# Mutating an antibody Fv against a Tox-URI2 domain

The surface this antibody covers combines a helical face, several strand residues and the neighboring loops. It is rich in lysine and arginine, with aromatic and aliphatic patches between the charges. The target is a Tox-URI2 domain-containing protein from Bacillota, and the sequence may represent just one domain of it.

Target: MHGNSKKSKKIHHGYEIYENGRGKKRIVKVGISGGKLNKNGSSPRANGQVNKWNKQAGYKKYSARVVKRNIRGRERALNWERGRSIAVRKAGGKMYRHSRP

Starting Fv: VH: QVQLVQSGAEVKKPGSSVKVSCKASGGSFSVFAISWVRQAPGQGLEWMGGILPLTGYANYAQKFQGRVTITADESTSTAYMELSSLRSEDTAVYYCARQGFLYEGGSLYFYDGLDIWGQGTTVTVSS VL: QSALTQPASVSASPGQSITISCTGTSSDVGIYDYVSWYQQHPGKAPKLLIFDVDIRPSGVSHRFSGSKSGNTASLTISGLQAEDEADYYCSSKDDNYRYVFGTGTKVTVL

The two are predicted to dock like this:
Amino acid sequence: MHGNSKKSKKIHHGYEIYENGRGKKRIVKVGISGGKLNKNGSSPRANGQVNKWNKQAGYKKYSARVVKRNIRGRERALNWERGRSIAVRKAGGKMYRHSRP
Amino acid sequence: QVQLVQSGAEVKKPGSSVKVSCKASGGSFSVFAISWVRQAPGQGLEWMGGILPLTGYANYAQKFQGRVTITADESTSTAYMELSSLRSEDTAVYYCARQGFLYEGGSLYFYDGLDIWGQGTTVTVSS
Amino acid sequence: QSALTQPASVSASPGQSITISCTGTSSDVGIYDYVSWYQQHPGKAPKLLIFDVDIRPSGVSHRFSGSKSGNTASLTISGLQAEDEADYYCSSKDDNYRYVFGTGTKVTVL
């Protein structure tokens, strides 16, 4: 069950999507999902996006990690996402795939 | 199993800089955020900043912005904190500490609590 | 960035329970469920007791528990023992994703 309402009480997770490269990876998106994690702890939401973008690129350009679990409700999850995006941008990250502020 | 081992004590003069190292052993390095926390004699804990070695992105407490630089070297599994323009009030024990994790479903899941701490590095600034 | 407010000291006899408060704002403790608690004995590095408001890491005694209401988090130590005599700090994240520590509480076992 997925709720996009700010008042959703579903357990959420937070994820980061990276552009792969030599040396340091770059965060291109920070995201959240109210969806259930896969057995291996990965995010179906993040995996779907990465798979789509890698298919478009023709190689494994992107990767994802779940970096926060058990976020109680969508409001807290959105607050986590904004705090993380601010921190990444202050550190010089461009996040060219991230649409929210 | 994971340990954070810091460089040794330092005595510095006002106006100089200090660079403290924090070497991780016994596990993965790049995916865990490393924080730097200091404690002046008889005082509380004060967060200075942190870094995610995987990306090289650092975030700093506002108080230290402009005076502190935090870096990481993945090849040596070592984080560094450099504090410049030292003053007597910078006399403190400086800790590095790593964010914790849960291991579920074959994947790491990170939380913000600082689980593993280095032994601390005493920096004394005296005129 | 102001430190989170804790009482300076708390004391009780062995076997009693104590509660330590940690008061922040709606921009840190109130908005996030990332409160952590640390125990620090003299001359030692801090030890993580609680993360995410109320979760104990593996190996931490169930005598330690955490909770939060509004802008105030609480650590409860039940069945107080001599080795619980230490300094205790809370921490959280603020709305710029920076850590903020509490002022610290000295616990004395009478």

All structures here, and all verdicts on whether binding rises, falls or holds, come from computation rather than measurement. Antibody residues carry H: (heavy chain) or L: (light chain) and are numbered sequentially along each chain, without an antibody numbering scheme. Unprefixed residues belong to the target. Each step mutates the running best and is compared with it.

## Step 1: H:F110V and L:D33K

H:Phe110 in CDR-H3 rests against Arg65, while L:Asp33 in CDR-L1 forms salt bridges with Arg72 and Arg76. For binding to the target, the pair is predicted to be strongly detrimental. The variant has no reliable pose. Lysine beside arginines probably turns attraction into repulsion, though losing the phenyl ring may also matter.

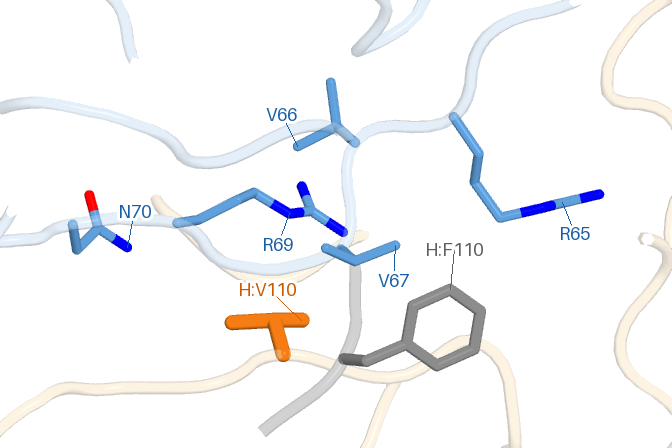
H:F110V near Arg65, Val67 and Arg69, with the old side chain gray, the new one orange and target residues blue. Only one of the repeated predictions is pictured each time, with dashes for its possible hydrogen bonds; the description keeps to bonds found in a majority of the models.

## Step 2: H:S28T and L:K93L

Neither H:Ser28 in CDR-H1 nor L:Lys93 in CDR-L3 holds a steady contact with the target. In this model, the mutations appear to leave the binder better at binding, and both are carried forward.

The new residues make no steady contact either. Elsewhere, L:Tyr32 gains packing against Trp80 and L:Asp52 loses its salt bridge to Lys68. Removing a positive charge may suit this basic target, but the effects of the two mutations cannot be separated.

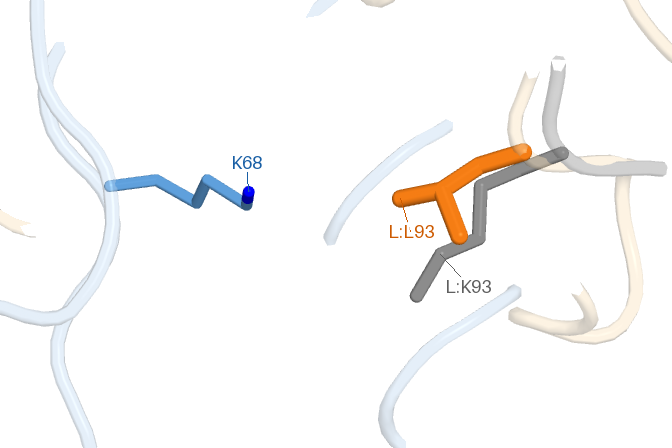
L:K93L, shown with Lys68.

## Step 3: H:L54V and L:Y34W

H:Leu54 in CDR-H2 lies against Tyr18 and Lys25, sharing a backbone hydrogen bond with the latter. L:Tyr34 in CDR-L1 contacts Lys68 and Trp80. Carrying both mutations, the binder is predicted to be severely impaired relative to the running best. No dependable placement emerges. Valine may fall short of leucine's partners, or tryptophan may crowd tyrosine's site.

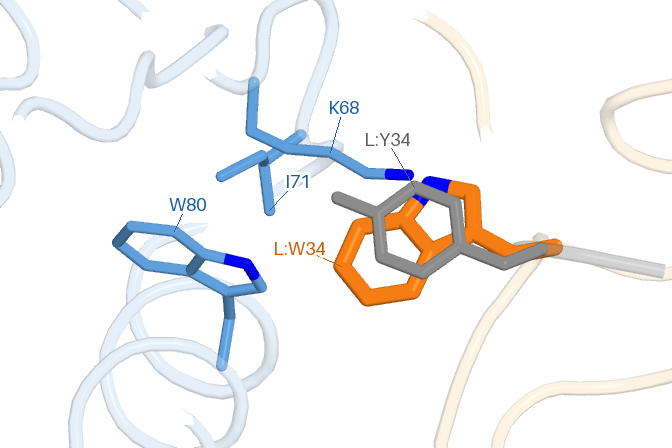
L:Y34W beside Lys68, Ile71 and Trp80.

## Step 4: H:Y109D and L:Y97R

H:Tyr109 in CDR-H3 contacts Leu37 and Arg69, and L:Tyr97 in CDR-L3 lies across Trp80, Arg84 and Ala87. The computed call is much worse, with no convincing pose. Both mutations trade aromatic packing for charge, and the new arginine could also be repelled by Arg84.

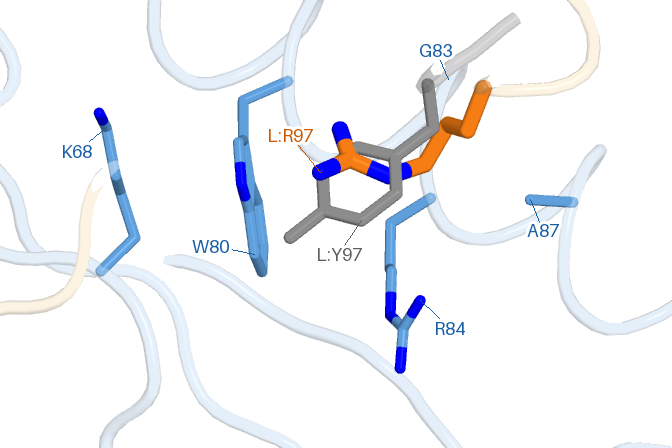
L:Y97R near Trp80, Arg84 and Ala87.

## Step 5: L:I31Q and L:D33L

In CDR-L1, L:Ile31 leans on Asn79, and L:Asp33 pairs with Arg72 and Arg76. The combination is predicted to be highly unfavorable for binding. The model cannot place it with confidence. Leucine cannot form salt bridges, a plausible cause, although glutamine's share is unknown.

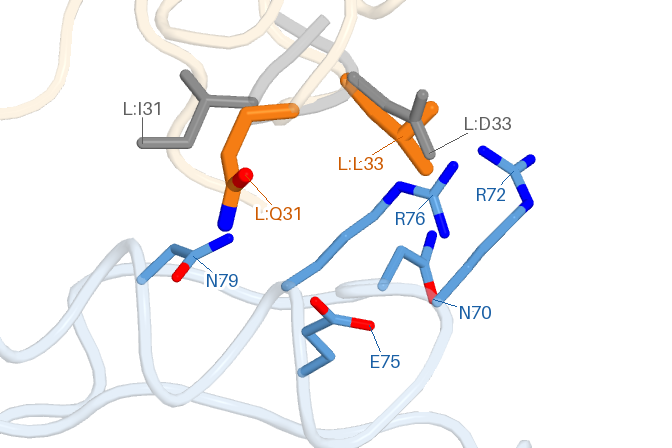
L:D33L and L:I31Q overlaid on the earlier pose, near Arg72, Arg76 and Asn79.

## Step 6: H:L52F and L:Y32E

H:Leu52 in CDR-H2 only grazes Arg65, whereas L:Tyr32 in CDR-L1 nestles against Asn79 and Trp80. For binding, the modelled effect is very detrimental, and the pose becomes uncertain. An acid might seem attractive against a basic protein, but these particular partners are uncharged and probably suit a ring better. The bulkier phenylalanine may contribute too.

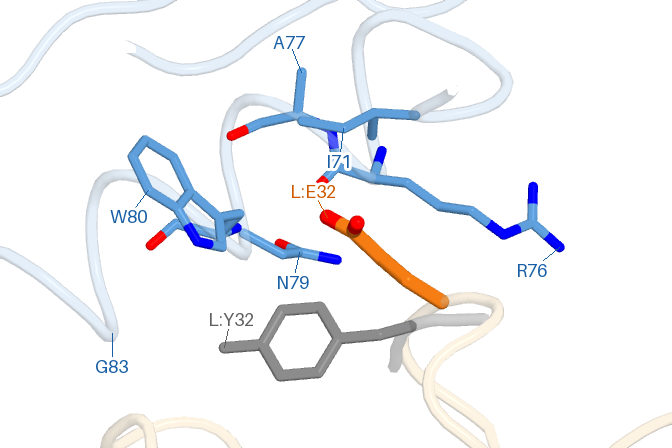
L:Y32E overlaid on the earlier pose, near Arg76, Asn79 and Trp80.

## Step 7: H:G56Y

H:Gly56 in CDR-H2 brushes Lys24. In this model, tyrosine appears to leave the binder far worse at binding, without a trustworthy pose. So slight a contact hardly explains the loss. Glycine may allow a backbone turn that positions its contacting neighbors, H:Leu54, H:Thr55 and H:Tyr57.

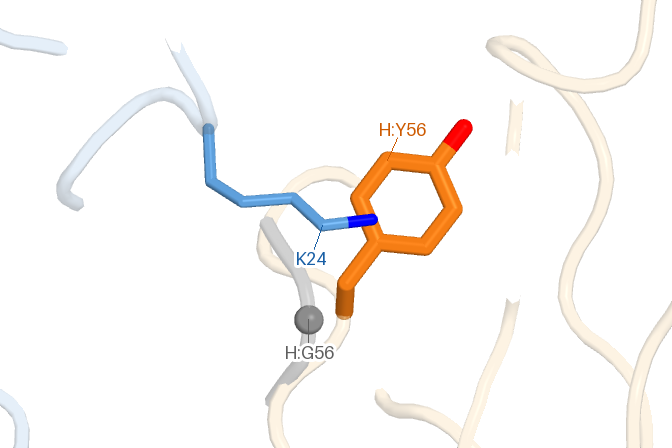
H:G56Y overlaid on the earlier pose, near Lys24.

## Step 8: L:Y32S and L:Y97H

L:Tyr32 and L:Tyr97 both touch Trp80; the former also meets Asn79, the latter Arg84 and Ala87. With these mutations, the binder is expected to be greatly impaired. No clear binding arrangement is found. Smaller, more polar side chains probably cover the helical face less well, though either could be responsible.

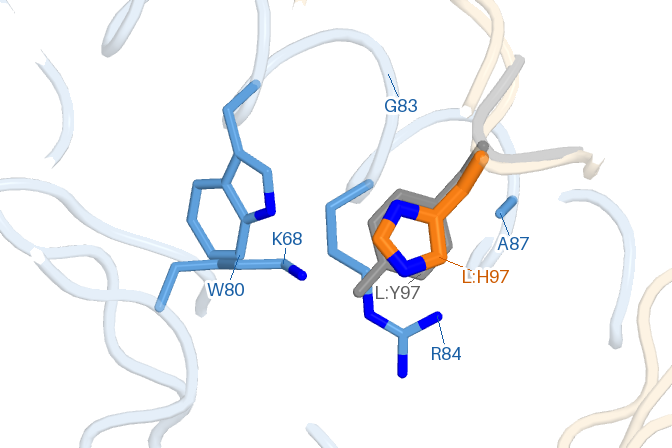
L:Y97H overlaid on the earlier pose, near Trp80, Arg84 and Ala87.

## Step 9: H:A33S

H:Ala33 in CDR-H1 has no lasting contact with the target. The predicted call is better, and H:A33S joins the running best. Serine has no lasting contact either, so the interface does not explain the gain. Its hydroxyl might help organize the antibody's own loops.

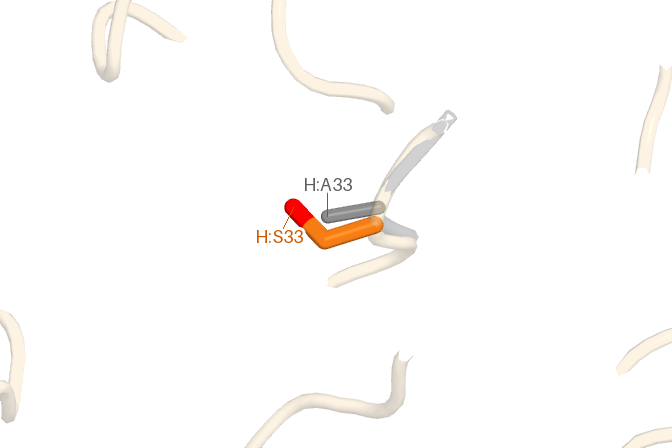
H:A33S, with no target residue near enough to draw.

## Step 10: H:G56Q and L:I31M

H:Gly56 skims Lys24. L:Ile31 packs against Asn79 and now also hydrogen-bonds to it through the backbone. The pair is computed to be very unfavorable for binding, yielding no reliable pose. Since tyrosine alone fares badly in place of H:Gly56, losing glycine is a likely cause. Methionine's own effect stays unresolved.

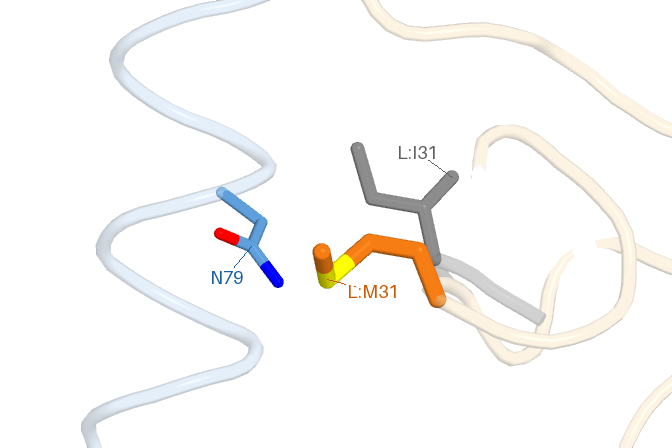
L:I31M overlaid on the earlier pose, beside Asn79.

## Step 11: L:D33E

In the running best, L:Asp33 sits against Arg76 and forms a salt bridge with it. For binding, glutamate is predicted to be strongly detrimental, and the complex no longer takes a well-defined pose. The charge is unchanged, and the side chain is just one methylene longer. This suggests that the site depends on aspartate's exact reach or its fit within the loop.

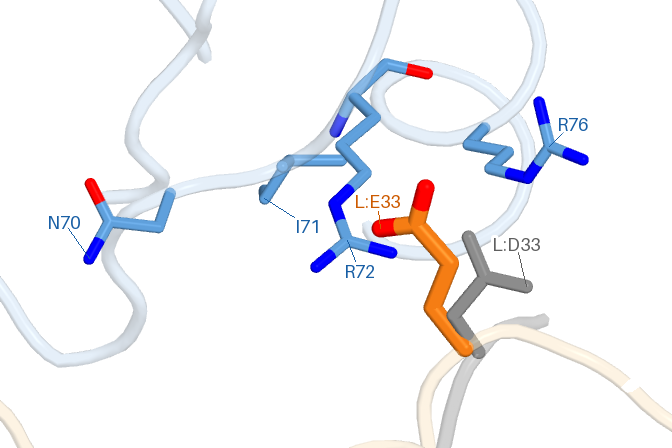
L:D33E overlaid on the earlier pose, near Arg72 and Arg76.

## Step 12: H:Y109P

H:Tyr109 rests on Arg69. In this model, proline appears to leave the binder much worse at binding, with no credible placement. An aromatic ring offers arginine a broad surface to lie against. Proline removes that surface and restricts the CDR-H3 backbone, and either could account for the loss.

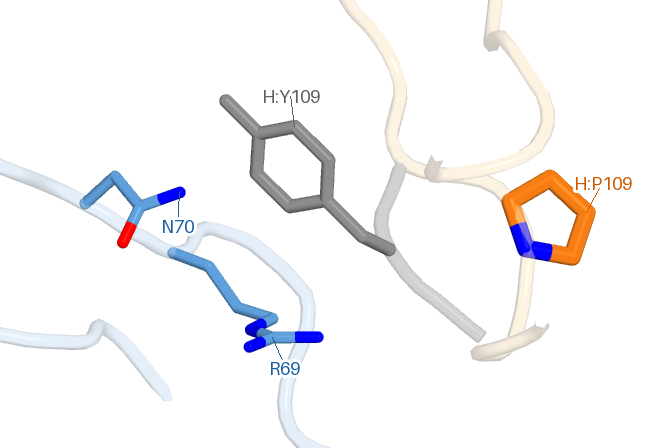
H:Y109P overlaid on the earlier pose, near Arg69 and Asn70.

## Step 13: H:L52A and L:D33Y

H:Leu52 lightly touches Arg65 and Arg84, while L:Asp33 pairs with Arg76. Carrying these mutations, the binder is predicted to be heavily impaired, and its pose is unresolved. Tyrosine gives up both the charge and the compactness of aspartate, which may be explanation enough. Alanine could also leave a gap within CDR-H2.

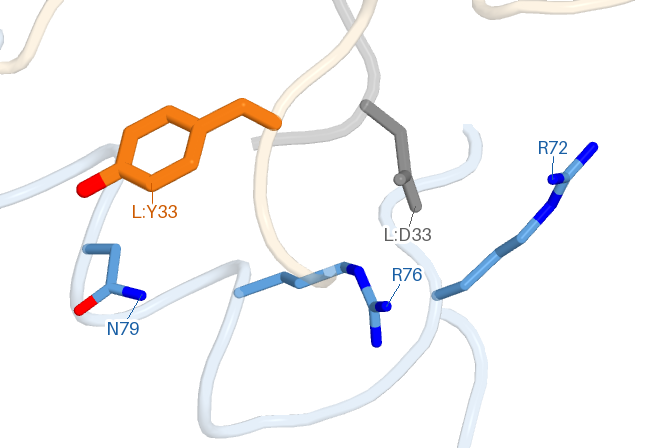
L:D33Y overlaid on the earlier pose, near Arg72, Arg76 and Asn79.

## Step 14: L:D52W and L:D95L

L:Asp52 in CDR-L2 now has no steady target partner, and L:Asp95 in CDR-L3 only just reaches Gly83 and Ile86. The computed call is far worse, with no dependable pose. These sparse contacts offer little explanation. Removing acids may weaken long-range attraction to the basic surface, or the larger side chains may disturb their loops.

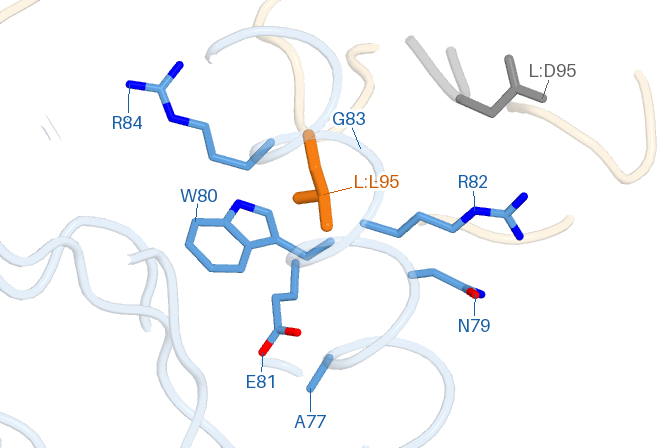
L:D95L overlaid on the earlier pose, near Asn79, Trp80 and Gly83.

## Step 15: H:G113A and L:I31L

H:Gly113 in CDR-H3 makes no steady target contact, while L:Ile31 meets Asn79 through packing and a backbone hydrogen bond. The pair is predicted to be favorable for binding, and both mutations are kept.

L:Leu31 preserves those interactions, H:Ala113 has no steady partner, and H:Val31 loses a backbone hydrogen bond to Arg65. The contacts therefore do not account for the gain. Alanine might stiffen its loop, or leucine might fit more comfortably.

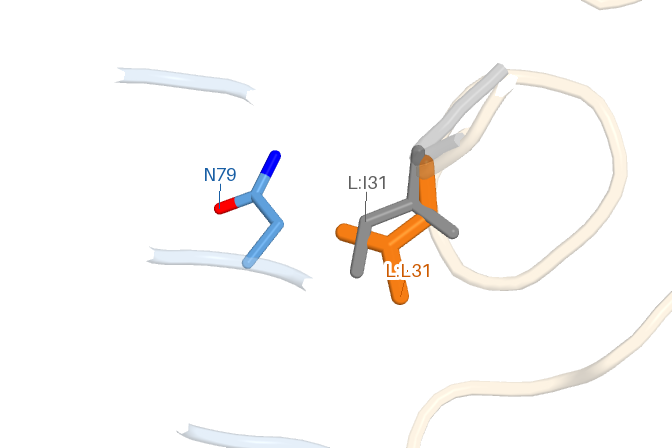
L:I31L beside Asn79.

## Step 16: H:T55E and H:Y109W

H:Thr55 in CDR-H2 contacts Ile27, and H:Tyr109 contacts Arg69. For binding, the combination is modelled as severely detrimental, and no pose is convincing. Glutamate puts a charge beside a hydrophobic residue, while tryptophan keeps aromatic character but needs more room. Either mismatch could be at fault.

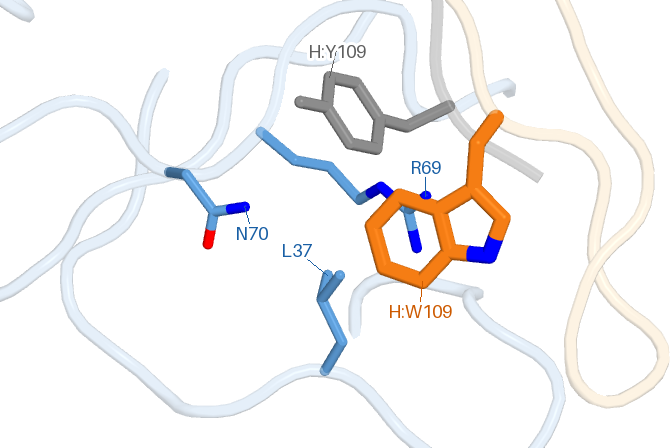
H:Y109W overlaid on the earlier pose, near Leu37, Arg69 and Asn70.

## Step 17: H:Y111H and L:L31P

H:Tyr111 in CDR-H3 grazes Lys68, and L:Leu31 holds its packing and backbone hydrogen bond with Asn79. In this model, the mutations appear to leave the binder far worse at binding.

H:His111 has no steady contact, and L:Pro31 merely brushes Arg76 and Asn79. Along the helix, L:Tyr32 loses its packing on Trp80, L:Tyr97 its hydrogen bond to Trp80, and L:Asn96 its contact with Ile86. Gains elsewhere evidently do not compensate: H:Val31 and H:Ser107 hydrogen-bond to Arg65 and the Lys39 backbone, respectively, and L:Asp52 regains Lys68. Proline, which lacks a backbone NH and constrains the loop, may loosen the light chain's hold, though histidine could share the blame.

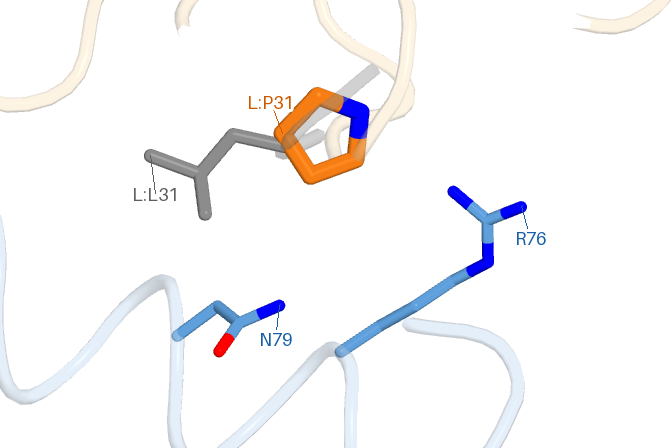
L:L31P near Arg76 and Asn79.

## Step 18: L:L31V

L:Leu31 engages Asn79 through both side chain and backbone. Carrying valine instead, the binder is predicted to be greatly impaired relative to the running best. L:Val31 still packs against Asn79, but the backbone hydrogen bond disappears, as does the bond from L:Tyr97 to Trp80. Being shorter than leucine or isoleucine, valine may seat the light chain differently on the helix.

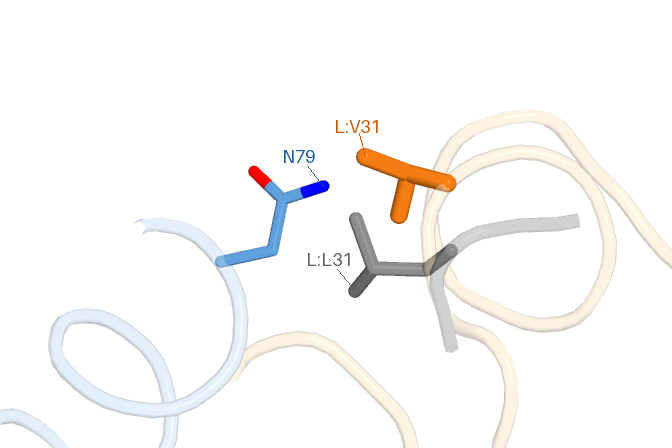
L:L31V beside Asn79.

## The resulting design

The best design overall comes from step 15 and carries H:S28T, H:A33S, H:G113A, L:I31L and L:K93L. It is predicted to bind far better than the starting Fv, with a confidently modelled interface.

Final Fv: VH: QVQLVQSGAEVKKPGSSVKVSCKASGGTFSVFSISWVRQAPGQGLEWMGGILPLTGYANYAQKFQGRVTITADESTSTAYMELSSLRSEDTAVYYCARQGFLYEGGSLYFYDALDIWGQGTTVTVSS VL: QSALTQPASVSASPGQSITISCTGTSSDVGLYDYVSWYQQHPGKAPKLLIFDVDIRPSGVSHRFSGSKSGNTASLTISGLQAEDEADYYCSSLDDNYRYVFGTGTKVTVL

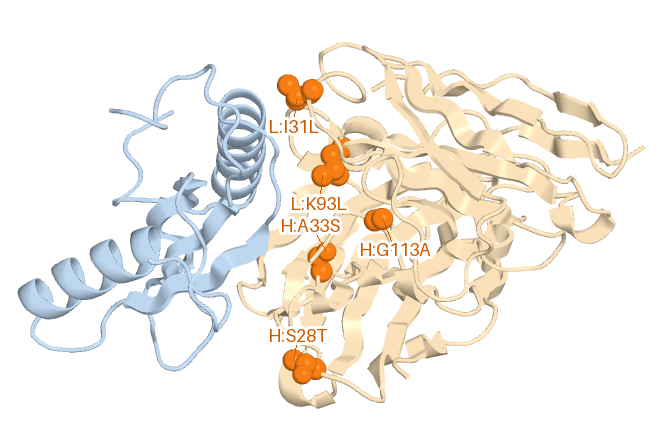
The whole final complex, with the target pale blue, the binder pale orange and side chains that differ from the start as orange spheres.

## What this target wants from a binder

On the helical face, the predictions favor a short acid, L:Asp33, opposite Arg76 and a leucine-sized aliphatic residue, L:Leu31, against Asn79. The rings of L:Tyr32, L:Tyr34 and L:Tyr97 gather around Trp80, while polar L:Asn96 hydrogen-bonds to Lys90.

In CDR-H2, the modelled interface relies on backbone hydrogen bonds from H:Pro53 and H:Leu54 to Lys24 and Lys25. H:Leu54 also covers Tyr18, while H:Thr55 and H:Tyr57 cover Ile27, with H:Gly56 apparently needed between them. In CDR-H3, aromatic H:Tyr109 and H:Phe110 lie against Arg69 and Arg65, and acidic H:Asp112 pairs with Lys68.

The predictions argue against replacing L:Asp33, even with glutamate, putting a large side chain at H:Gly56, shortening L:Leu31 to valine, or putting proline at H:Tyr109. Trading contacting aromatics for small or charged residues also fares poorly, though that evidence otherwise comes from paired mutations. What they favor is preserving the established contacts and making mostly modest changes around them: of the mutations kept, only L:I31L steadily touches the target.